The target was the exodeoxyribonuclease VII small subunit from Bacteroidota, possibly a single domain of it.

Target sequence: MPRLKEIGIFMDAQQVEALSYSQALQALDDIVAQLEEGKVDFDSIKPLVQEADLLLRHCQALLTGTQHDVDTIAAQWKVLLEGEPEQAD

Starting nanobody binder, numbered sequentially: QVQLVESGGGLVQPGGSLRLSCAASGFTFSSYAMGWFRQDPGKEREFVAALSRSGVITAYADSVKGRFTISRDNAKNTLYLQMNNPKPEDTAVYYCARYRGPKPGRSASDVAYWGQGTQVTVSS

The two are predicted to dock like this:
């Protein structure tokens, strides 16, 4: 009984979560290009969109984390640079 | 005209290693998924490994996972298969395959163009 794994090649959530931002963007670009060809087998559209959604969500999570880390560093730099501004008049 | 030329086949001992190459020409190599299939005489071509145009989306046949590594160099228009720890069961003609689009598939029917094949023989 050959089933889903013999229909196509798709990453699951665990595989997606292991990707760097750059890798996730490259994989997403591969999927978008496949959909744009307009010759995608109809039964492949849903799993392709689902794979793209996983990748997009992963990219968003990585961006949110990076912004948080940058904000944290900026706050630390602000404290360092202003650490002893005790000259308030 | 699309051309796929395999090289690097030959005789290898079990536990050794061999690297197959596929030189591609006649199309924009970086736009397409590529793969390797193999065939014993009188049988259908069997999926070995494939990767998307970027190389990020990959798959391997269960029989070669952990032993074979597929890779590509888009600057050199070349596809590779690194065969580590080959077994006598890996003896076959290996074919370079270009898919119809940027993502690969496991079926030979997903392949648009085939190379001529290179013999790999794993002995003793």
């Amino acid at each position: 009984m050959p089933r889903l794994k013999e229909i196509g090649i798709f990453m699951d959530a665990q595989q997606v979560e292991a990707l760097s931002y750059s890798q996730a963007l490259q994989a997403l670009d591969d999927i978008v290009a496949q959909l744009e060809e307009g010759k995608v087998d109809f039964d492949s559209i849903k799993p392709l969109v689902q794979e793209a959604d996983l990748l997009l969500r992963h990219c968003q999570a990585l961006l949110t984390g990076t912004q948080h880390d940058v904000d944290t560093i900026a706050a630390q730099w602000k404290v360092l640079l202003e650490g002893e501004p005790e000259q308030a008049d | 005209q699309v051309q796929l030329v395999e090289s690097g086949g030959g005789l290898v001992q079990p536990g050794g290693s061999l690297r197959l190459s596929c030189a591609a020409s006649g199309f924009t190599f970086s736009s397409y998924a590529m793969g390797w299939f193999r065939q014993d005489p009188g049988k259908e071509r069997e999926f070995v490994a494939a990767l998307s145009r970027s190389g990020v989306i990959t798959a391997y046949a269960d029989s070669v996972k952990g032993r074979f590594t597929i890779s590509r160099d888009n600057a050199k228009n070349t596809l590779y298969l690194q065969m580590n720890n080959p077994k006598p069961e890996d003896t076959a003609v290996y074919y370079c395959a270009r898919y119809r689009g940027p993502k690969p598939g496991r079926s030979a029917s997903d392949v648009a163009y085939w190379g001529q094949g290179t013999q790999v023989t794993v002995s003793s």

All structures and binding outcomes here were computed, and none came from an assay.

## Design 1

The binder substitution p.Arg53Ser, in CDR2, was predicted to be strongly deleterious. Arg53 had formed salt bridges with the target's Asp29 and Asp30, and with serine the complex could not be modelled reliably. A short, uncharged side chain presumably could neither reach nor offset this acidic pair.

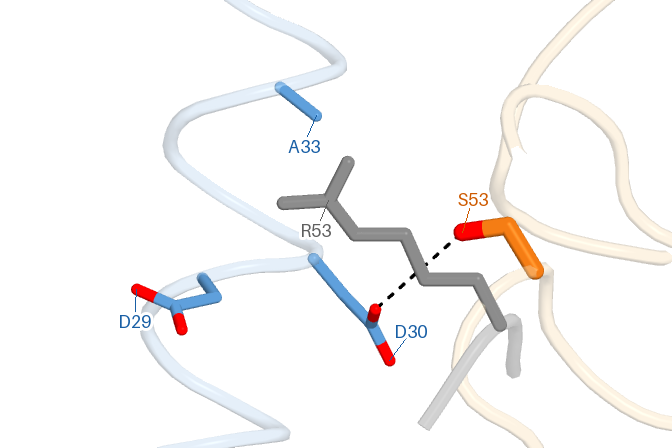
The p.Arg53Ser site beside Asp29, Asp30 and Ala33, with the old side chain gray, the new one orange and target residues blue. The close-ups each come from a single predicted structure, whose polar contacts are dashed; the text follows the consensus of the predictions, so the two can differ.

## Design 2

In CDR3, p.Lys103Leu was predicted to boost binding. Lysine had made a salt bridge to target Glu51 and a hydrogen bond to the Ile9 backbone, while lying against Ile31, Gln34 and Leu48. Leucine gave up those bonds and Leu48, but added target Phe10 and Asp30 and kept Ile31 and a backbone hydrogen bond to Gln34. This partly hydrophobic site seemed to suit a nonpolar side chain better than a charge. The design became the parent.

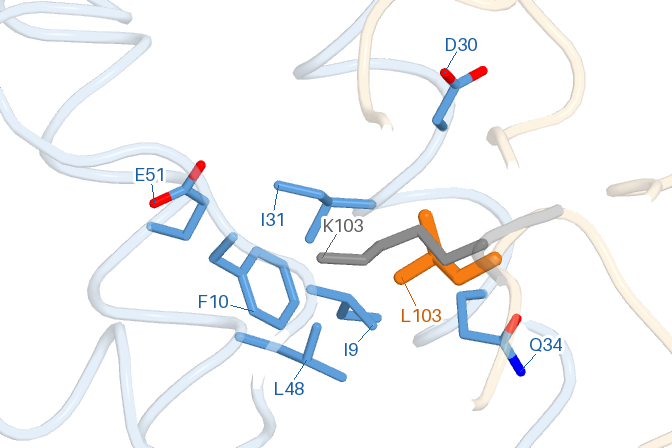
Close-up of p.Lys103Leu with target Ile9, Phe10, Ile31, Gln34 and Glu51.

## Design 3

The CDR2 substitution p.Ile57Met was predicted to be neutral. Isoleucine had rested on target Ala27 and Ile31, and the longer methionine also reached Ile9, Met11 and Glu51. The wider reach brought no clear advantage, and the parent was retained.

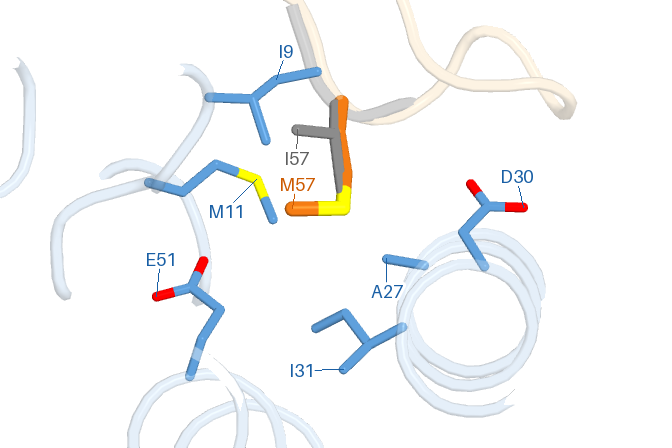
Position 57 in p.Ile57Met, among target Ile9, Met11, Ala27, Ile31 and Glu51.

## Design 4

Together, p.Ala59Glu and p.Pro102Lys came out far behind in the prediction. Binder Ala59 had touched target Ile9, and Pro102 had lain along Asp30, Ala33, Gln34 and Glu37. No dependable binding mode emerged. A charge beside Ile9 or the loss of proline's rigidity could each have been responsible.

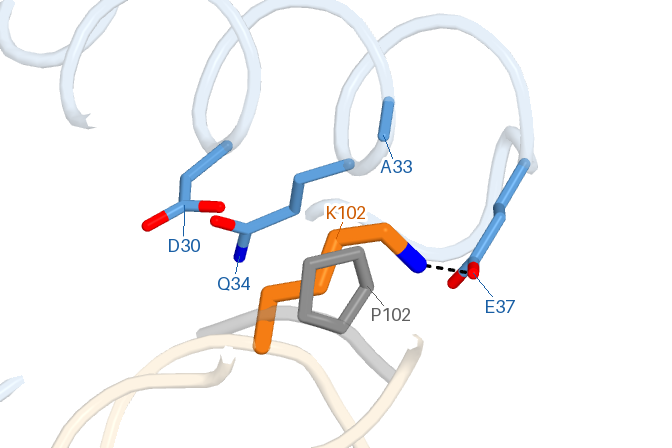
The p.Pro102Lys substitution near target Asp30, Ala33, Gln34 and Glu37.

## Design 5

The pair p.Ser54Thr and p.Leu103Ala was far inferior by the score. Threonine preserved serine's contact with target Gln26 and its hydrogen bonding to Asp30. Alanine kept only Gln34, losing target Phe10, Asp30, Ile31 and the backbone hydrogen bond. The vacated space at 103 looked the likelier cause, although neither substitution was tried alone.

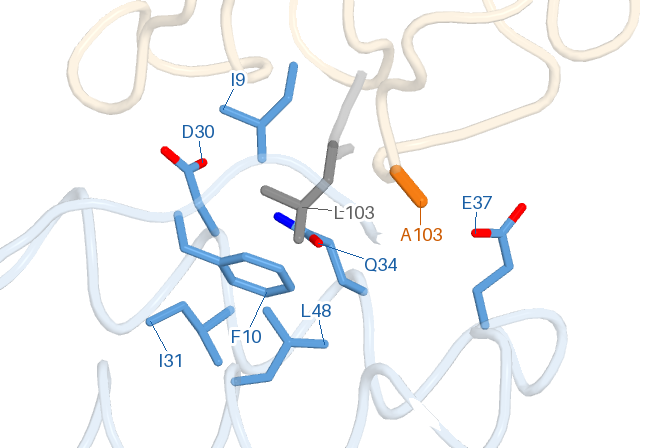
View of p.Leu103Ala with target Phe10, Asp30, Ile31 and Gln34.

## Design 6

Combining p.Ser52Asp with p.Arg100Tyr was predicted to diminish binding sharply. Binder Ser52 had hydrogen-bonded to target Asp30, whereas Arg100 had only grazed Glu37. The variant's placement was uncertain. Repulsion between the new aspartate and Asp30 was plausible, but the tyrosine may also have contributed.

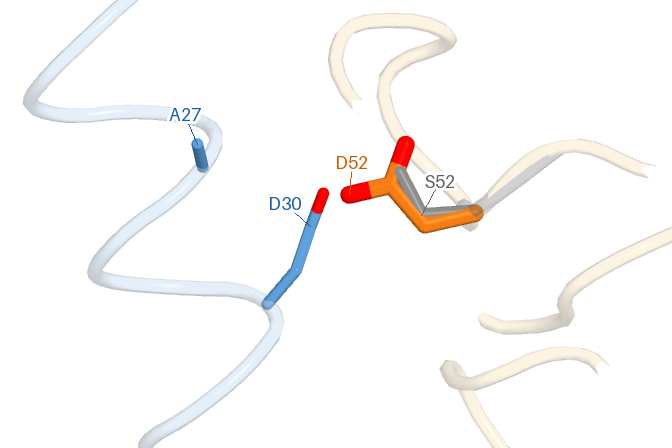
The p.Ser52Asp variant laid onto the parent's pose, beside target Ala27 and Asp30.

## Design 7

With p.Arg106Gly and p.Ala108Ile in CDR3, the binder outperformed the parent in silico. Arg106 had contacted target Gly8 and hydrogen-bonded to its backbone, while glycine merely brushed Ile7. Neither residue at 108 engaged the target steadily. Elsewhere, the binder's framework Phe47 and CDR2 Ala59 gained target Ile7, and Ile57 gained Ile9. The target's N-terminal stretch may have settled better against these nonpolar residues, though neither substitution could be credited alone. Both were carried forward in the new parent.

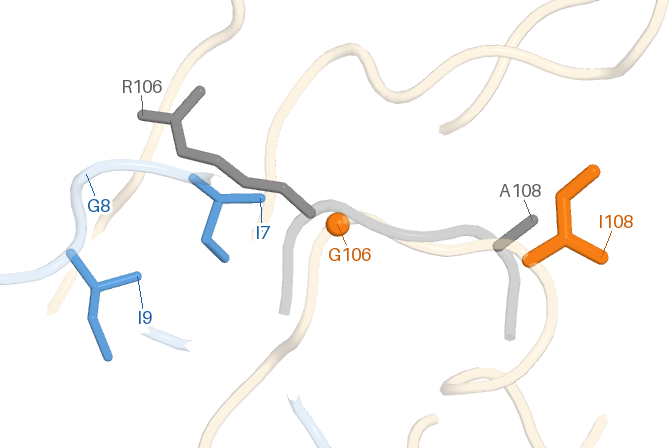
The p.Arg106Gly and p.Ala108Ile sites, shown with target Ile7, Gly8 and Ile9.

## Design 8

On this parent, p.Ile57Met was predicted to be beneficial. Methionine touched the same target residues as isoleucine, Ile9, Ala27 and Ile31, while binder Leu103 lost target Leu48. These contacts did not explain the gain. Since the same substitution had been neutral in design 3, its value apparently depended on the surrounding sequence. This design became the parent.

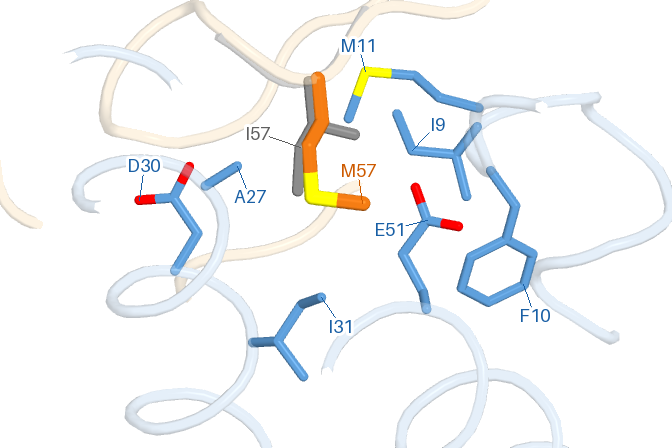
Close-up of p.Ile57Met with target Ile9, Ala27 and Ile31.

## Design 9

The design carrying p.Arg53Tyr and p.Gly101Asp underperformed badly in silico and yielded no trustworthy complex. Tyrosine could not reproduce arginine's salt bridges to target Asp29 and Asp30. Binder Gly101 had skimmed target Gln34 and Glu37, so aspartate there may have added repulsion.

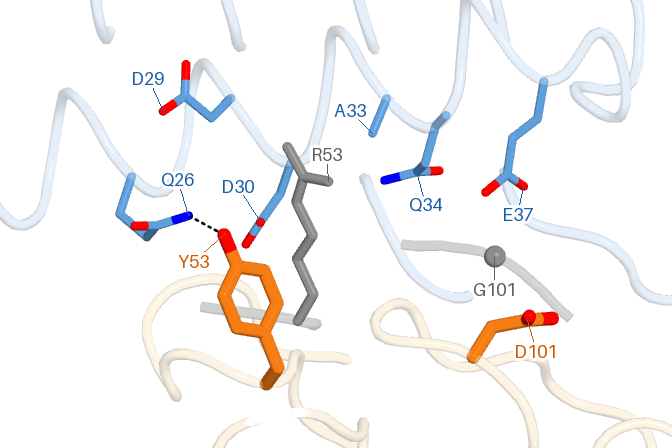
The p.Arg53Tyr and p.Gly101Asp sites with target Asp29, Asp30, Gln34 and Glu37.

## Design 10

In CDR3, p.Ser107Tyr came out level in the prediction. Serine had touched target Pro2, and tyrosine added contact with Arg3 and a hydrogen bond to Glu6. Extra contacts near the possibly mobile end of the target seemed to count for little, and the parent stayed.

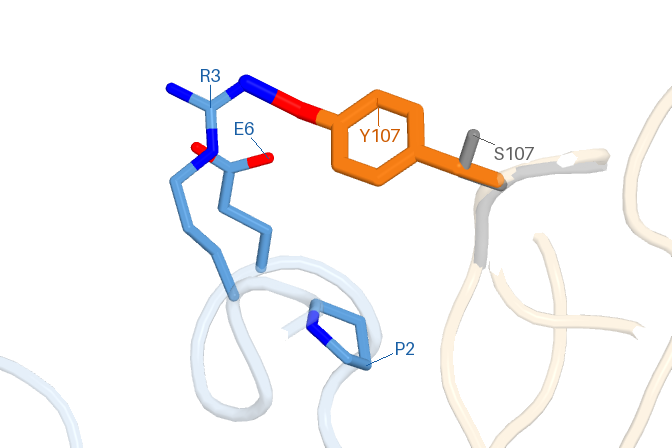
View of p.Ser107Tyr beside target Pro2, Arg3 and Glu6.

## Design 11

Pairing p.Arg53Ser with p.Val56Leu was predicted to be severely deleterious. Binder Val56 had nestled among target Leu19, Gln23, Gln26 and Ala27, and Arg53 had paired with Asp29 and Asp30. The variant could not be placed with confidence. Serine at 53 had done as much by itself in design 1, so leucine's effect remained unknown.

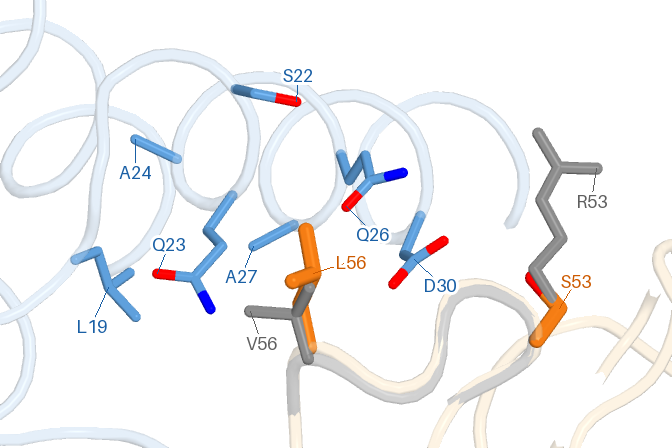
The p.Val56Leu and p.Arg53Ser variant laid onto the parent's pose, with target Leu19, Gln23, Gln26, Ala27 and Asp30.

## Design 12

By the score, p.Ser54Phe was far inferior to the parent. Serine had hydrogen-bonded to target Asp30 through both side chain and backbone. Phenylalanine lay against Gln26 and Asp30 without those bonds, and the binder's Ser52 and Val56 lost close contact with Asp30 and Gln26, respectively. The ring probably disturbed a snug polar fit.

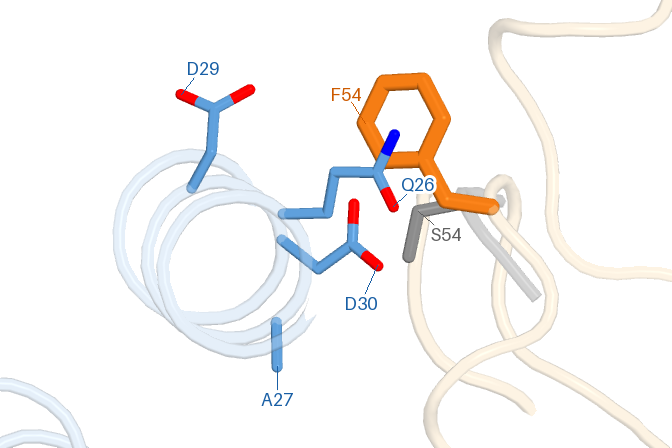
Close-up of p.Ser54Phe with target Gln26, Ala27, Asp29 and Asp30.

## Design 13

The CDR3 substitution p.Pro104Phe was predicted to diminish binding. Proline had contacted target Ile9, and phenylalanine reached Ile7 as well. However, binder Phe47 lost Ile7 and Ala59 lost Ile9. The ring may have displaced existing contacts, or the loop may have needed proline's constraint.

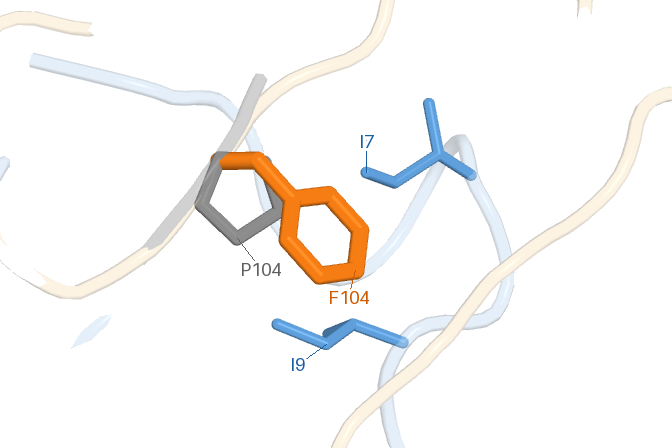
The p.Pro104Phe substitution next to target Ile7 and Ile9.

## Design 14

For p.Gly101Tyr, the predicted effect was neutral. Glycine had sat at the fringe of target Gln34 and Glu37, while tyrosine reached Pro2 and Lys39. The position evidently had room for a ring but gained little from it, and glycine was kept.

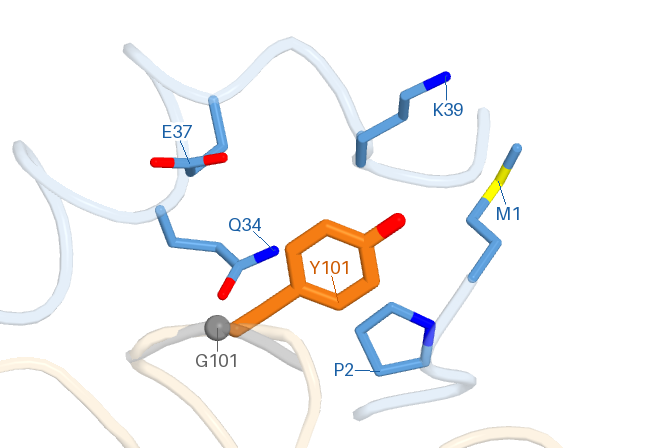
View of p.Gly101Tyr with target Pro2, Gln34, Glu37 and Lys39.

## Design 15

On its own, p.Pro102Glu came out far behind in the prediction. Proline had lain against target Ala33, Gln34 and Glu37, and glutamate left no reliable arrangement. Repulsion from Glu37 was possible. The design with lysine here had also fared poorly, albeit with another substitution, so loss of proline's shape may have mattered as well.

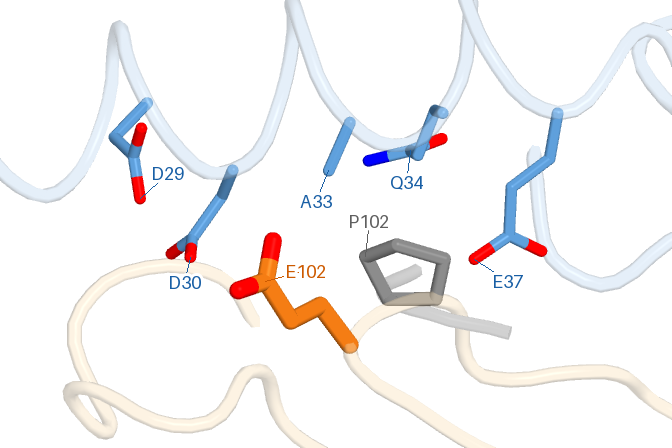
The p.Pro102Glu site facing target Asp30, Ala33, Gln34 and Glu37.

## Design 16

The combination of p.Arg53Trp and p.Ser107Ala was predicted to diminish binding greatly, and its binding mode was unresolved. Arg53 had bridged to target Asp29 and Asp30, whereas Ser107 had touched only Pro2. Because position 107 had tolerated tyrosine, the missing charge at 53 was the more probable cause.

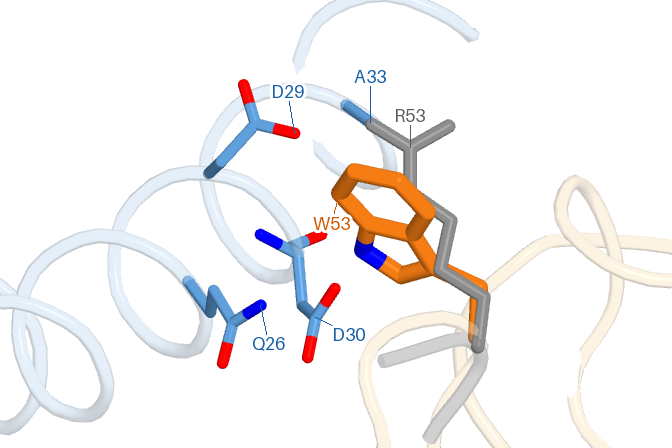
The p.Arg53Trp variant laid onto the parent's pose, near target Gln26, Asp29, Asp30 and Ala33.

## Design 17

With p.Arg53Gln and p.Leu103Gly, the binder heavily underperformed in silico. Glutamine made only glancing contact with target Asp29, Asp30 and Ala33, without salt bridges. Leucine had engaged target Leu4, Asp30 and Gln34, but glycine just skirted Gln34 and Glu37. Two apparent anchors were weakened at once, and their shares could not be separated.

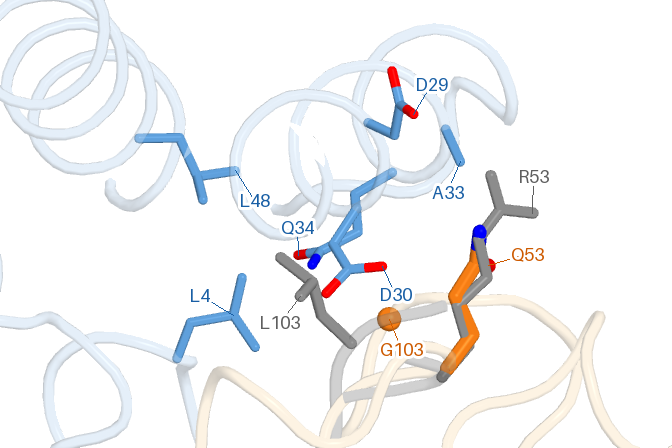
The p.Leu103Gly and p.Arg53Gln sites with target Leu4, Asp29, Asp30 and Gln34.

## Design 18

Together, p.Arg53Lys and p.Gly106Asp were predicted to be neutral. Lysine kept the salt bridge to target Asp29 and still touched Asp30, though without bridging to it. Aspartate at 106 rested against target Ile7, which glycine had only brushed. Lysine was the only replacement at 53 to avoid a large predicted loss, suggesting that positive charge was the key property. The parent was retained.

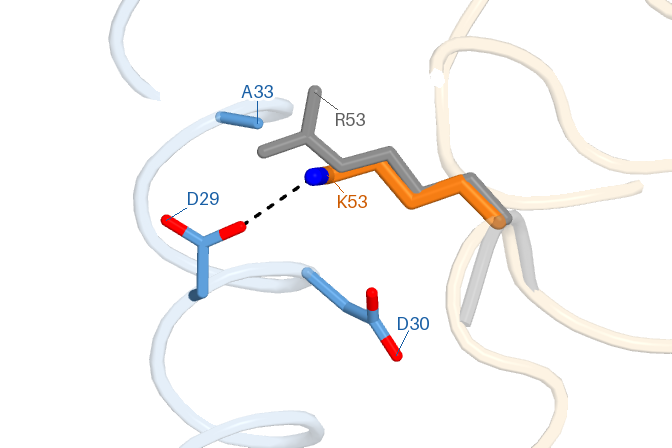
Close-up of p.Arg53Lys with target Asp29, Asp30 and Ala33.

## What the predictions favor

Design 8 was the best overall, carrying p.Ile57Met, p.Lys103Leu, p.Arg106Gly and p.Ala108Ile. It came out far ahead of the starting nanobody in the prediction, with a confidently modelled interface.

Final sequence: QVQLVESGGGLVQPGGSLRLSCAASGFTFSSYAMGWFRQDPGKEREFVAALSRSGVMTAYADSVKGRFTISRDNAKNTLYLQMNNPKPEDTAVYYCARYRGPLPGGSISDVAYWGQGTQVTVSS

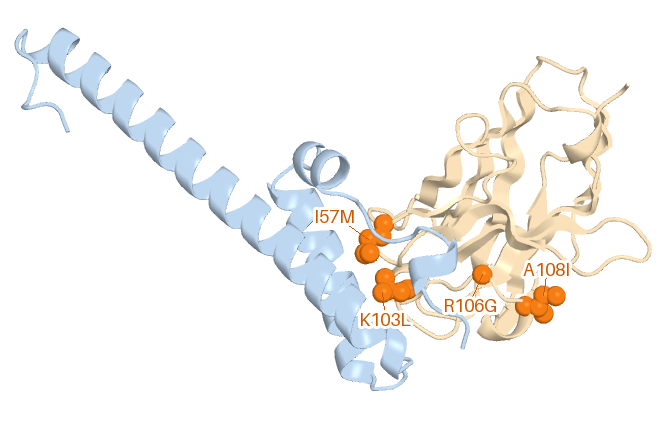
The final complex, with the target pale blue, the binder pale orange and side chains that differ from the start as orange spheres.

The predictions favored a binder that met the target's Asp29 and Asp30 with a positive side chain at 53, flanked by small hydrogen-bonding residues such as Ser52 and Ser54. Around this polar core they favored nonpolar contacts: leucine at 103 against target Leu4 and Gln34, and methionine at 57, in the final background, against Ile9, Ala27 and Ile31. Binder Val56 covered target Leu19 and Ala27, and Phe47 and Ala59 met Ile7, although none was varied alone. Gly106 and Ile108 were favored as a pair, and the prolines at 102 and 104 were best kept.

The predictions argued against uncharged residues at 53, a bulky ring at 54 or 104, and glutamate at 102. Shrinking Leu103 or placing an acid at 52 also looked unfavorable, though only in combined substitutions. Tyrosine at 101 or 107 added peripheral contacts without improving predicted binding.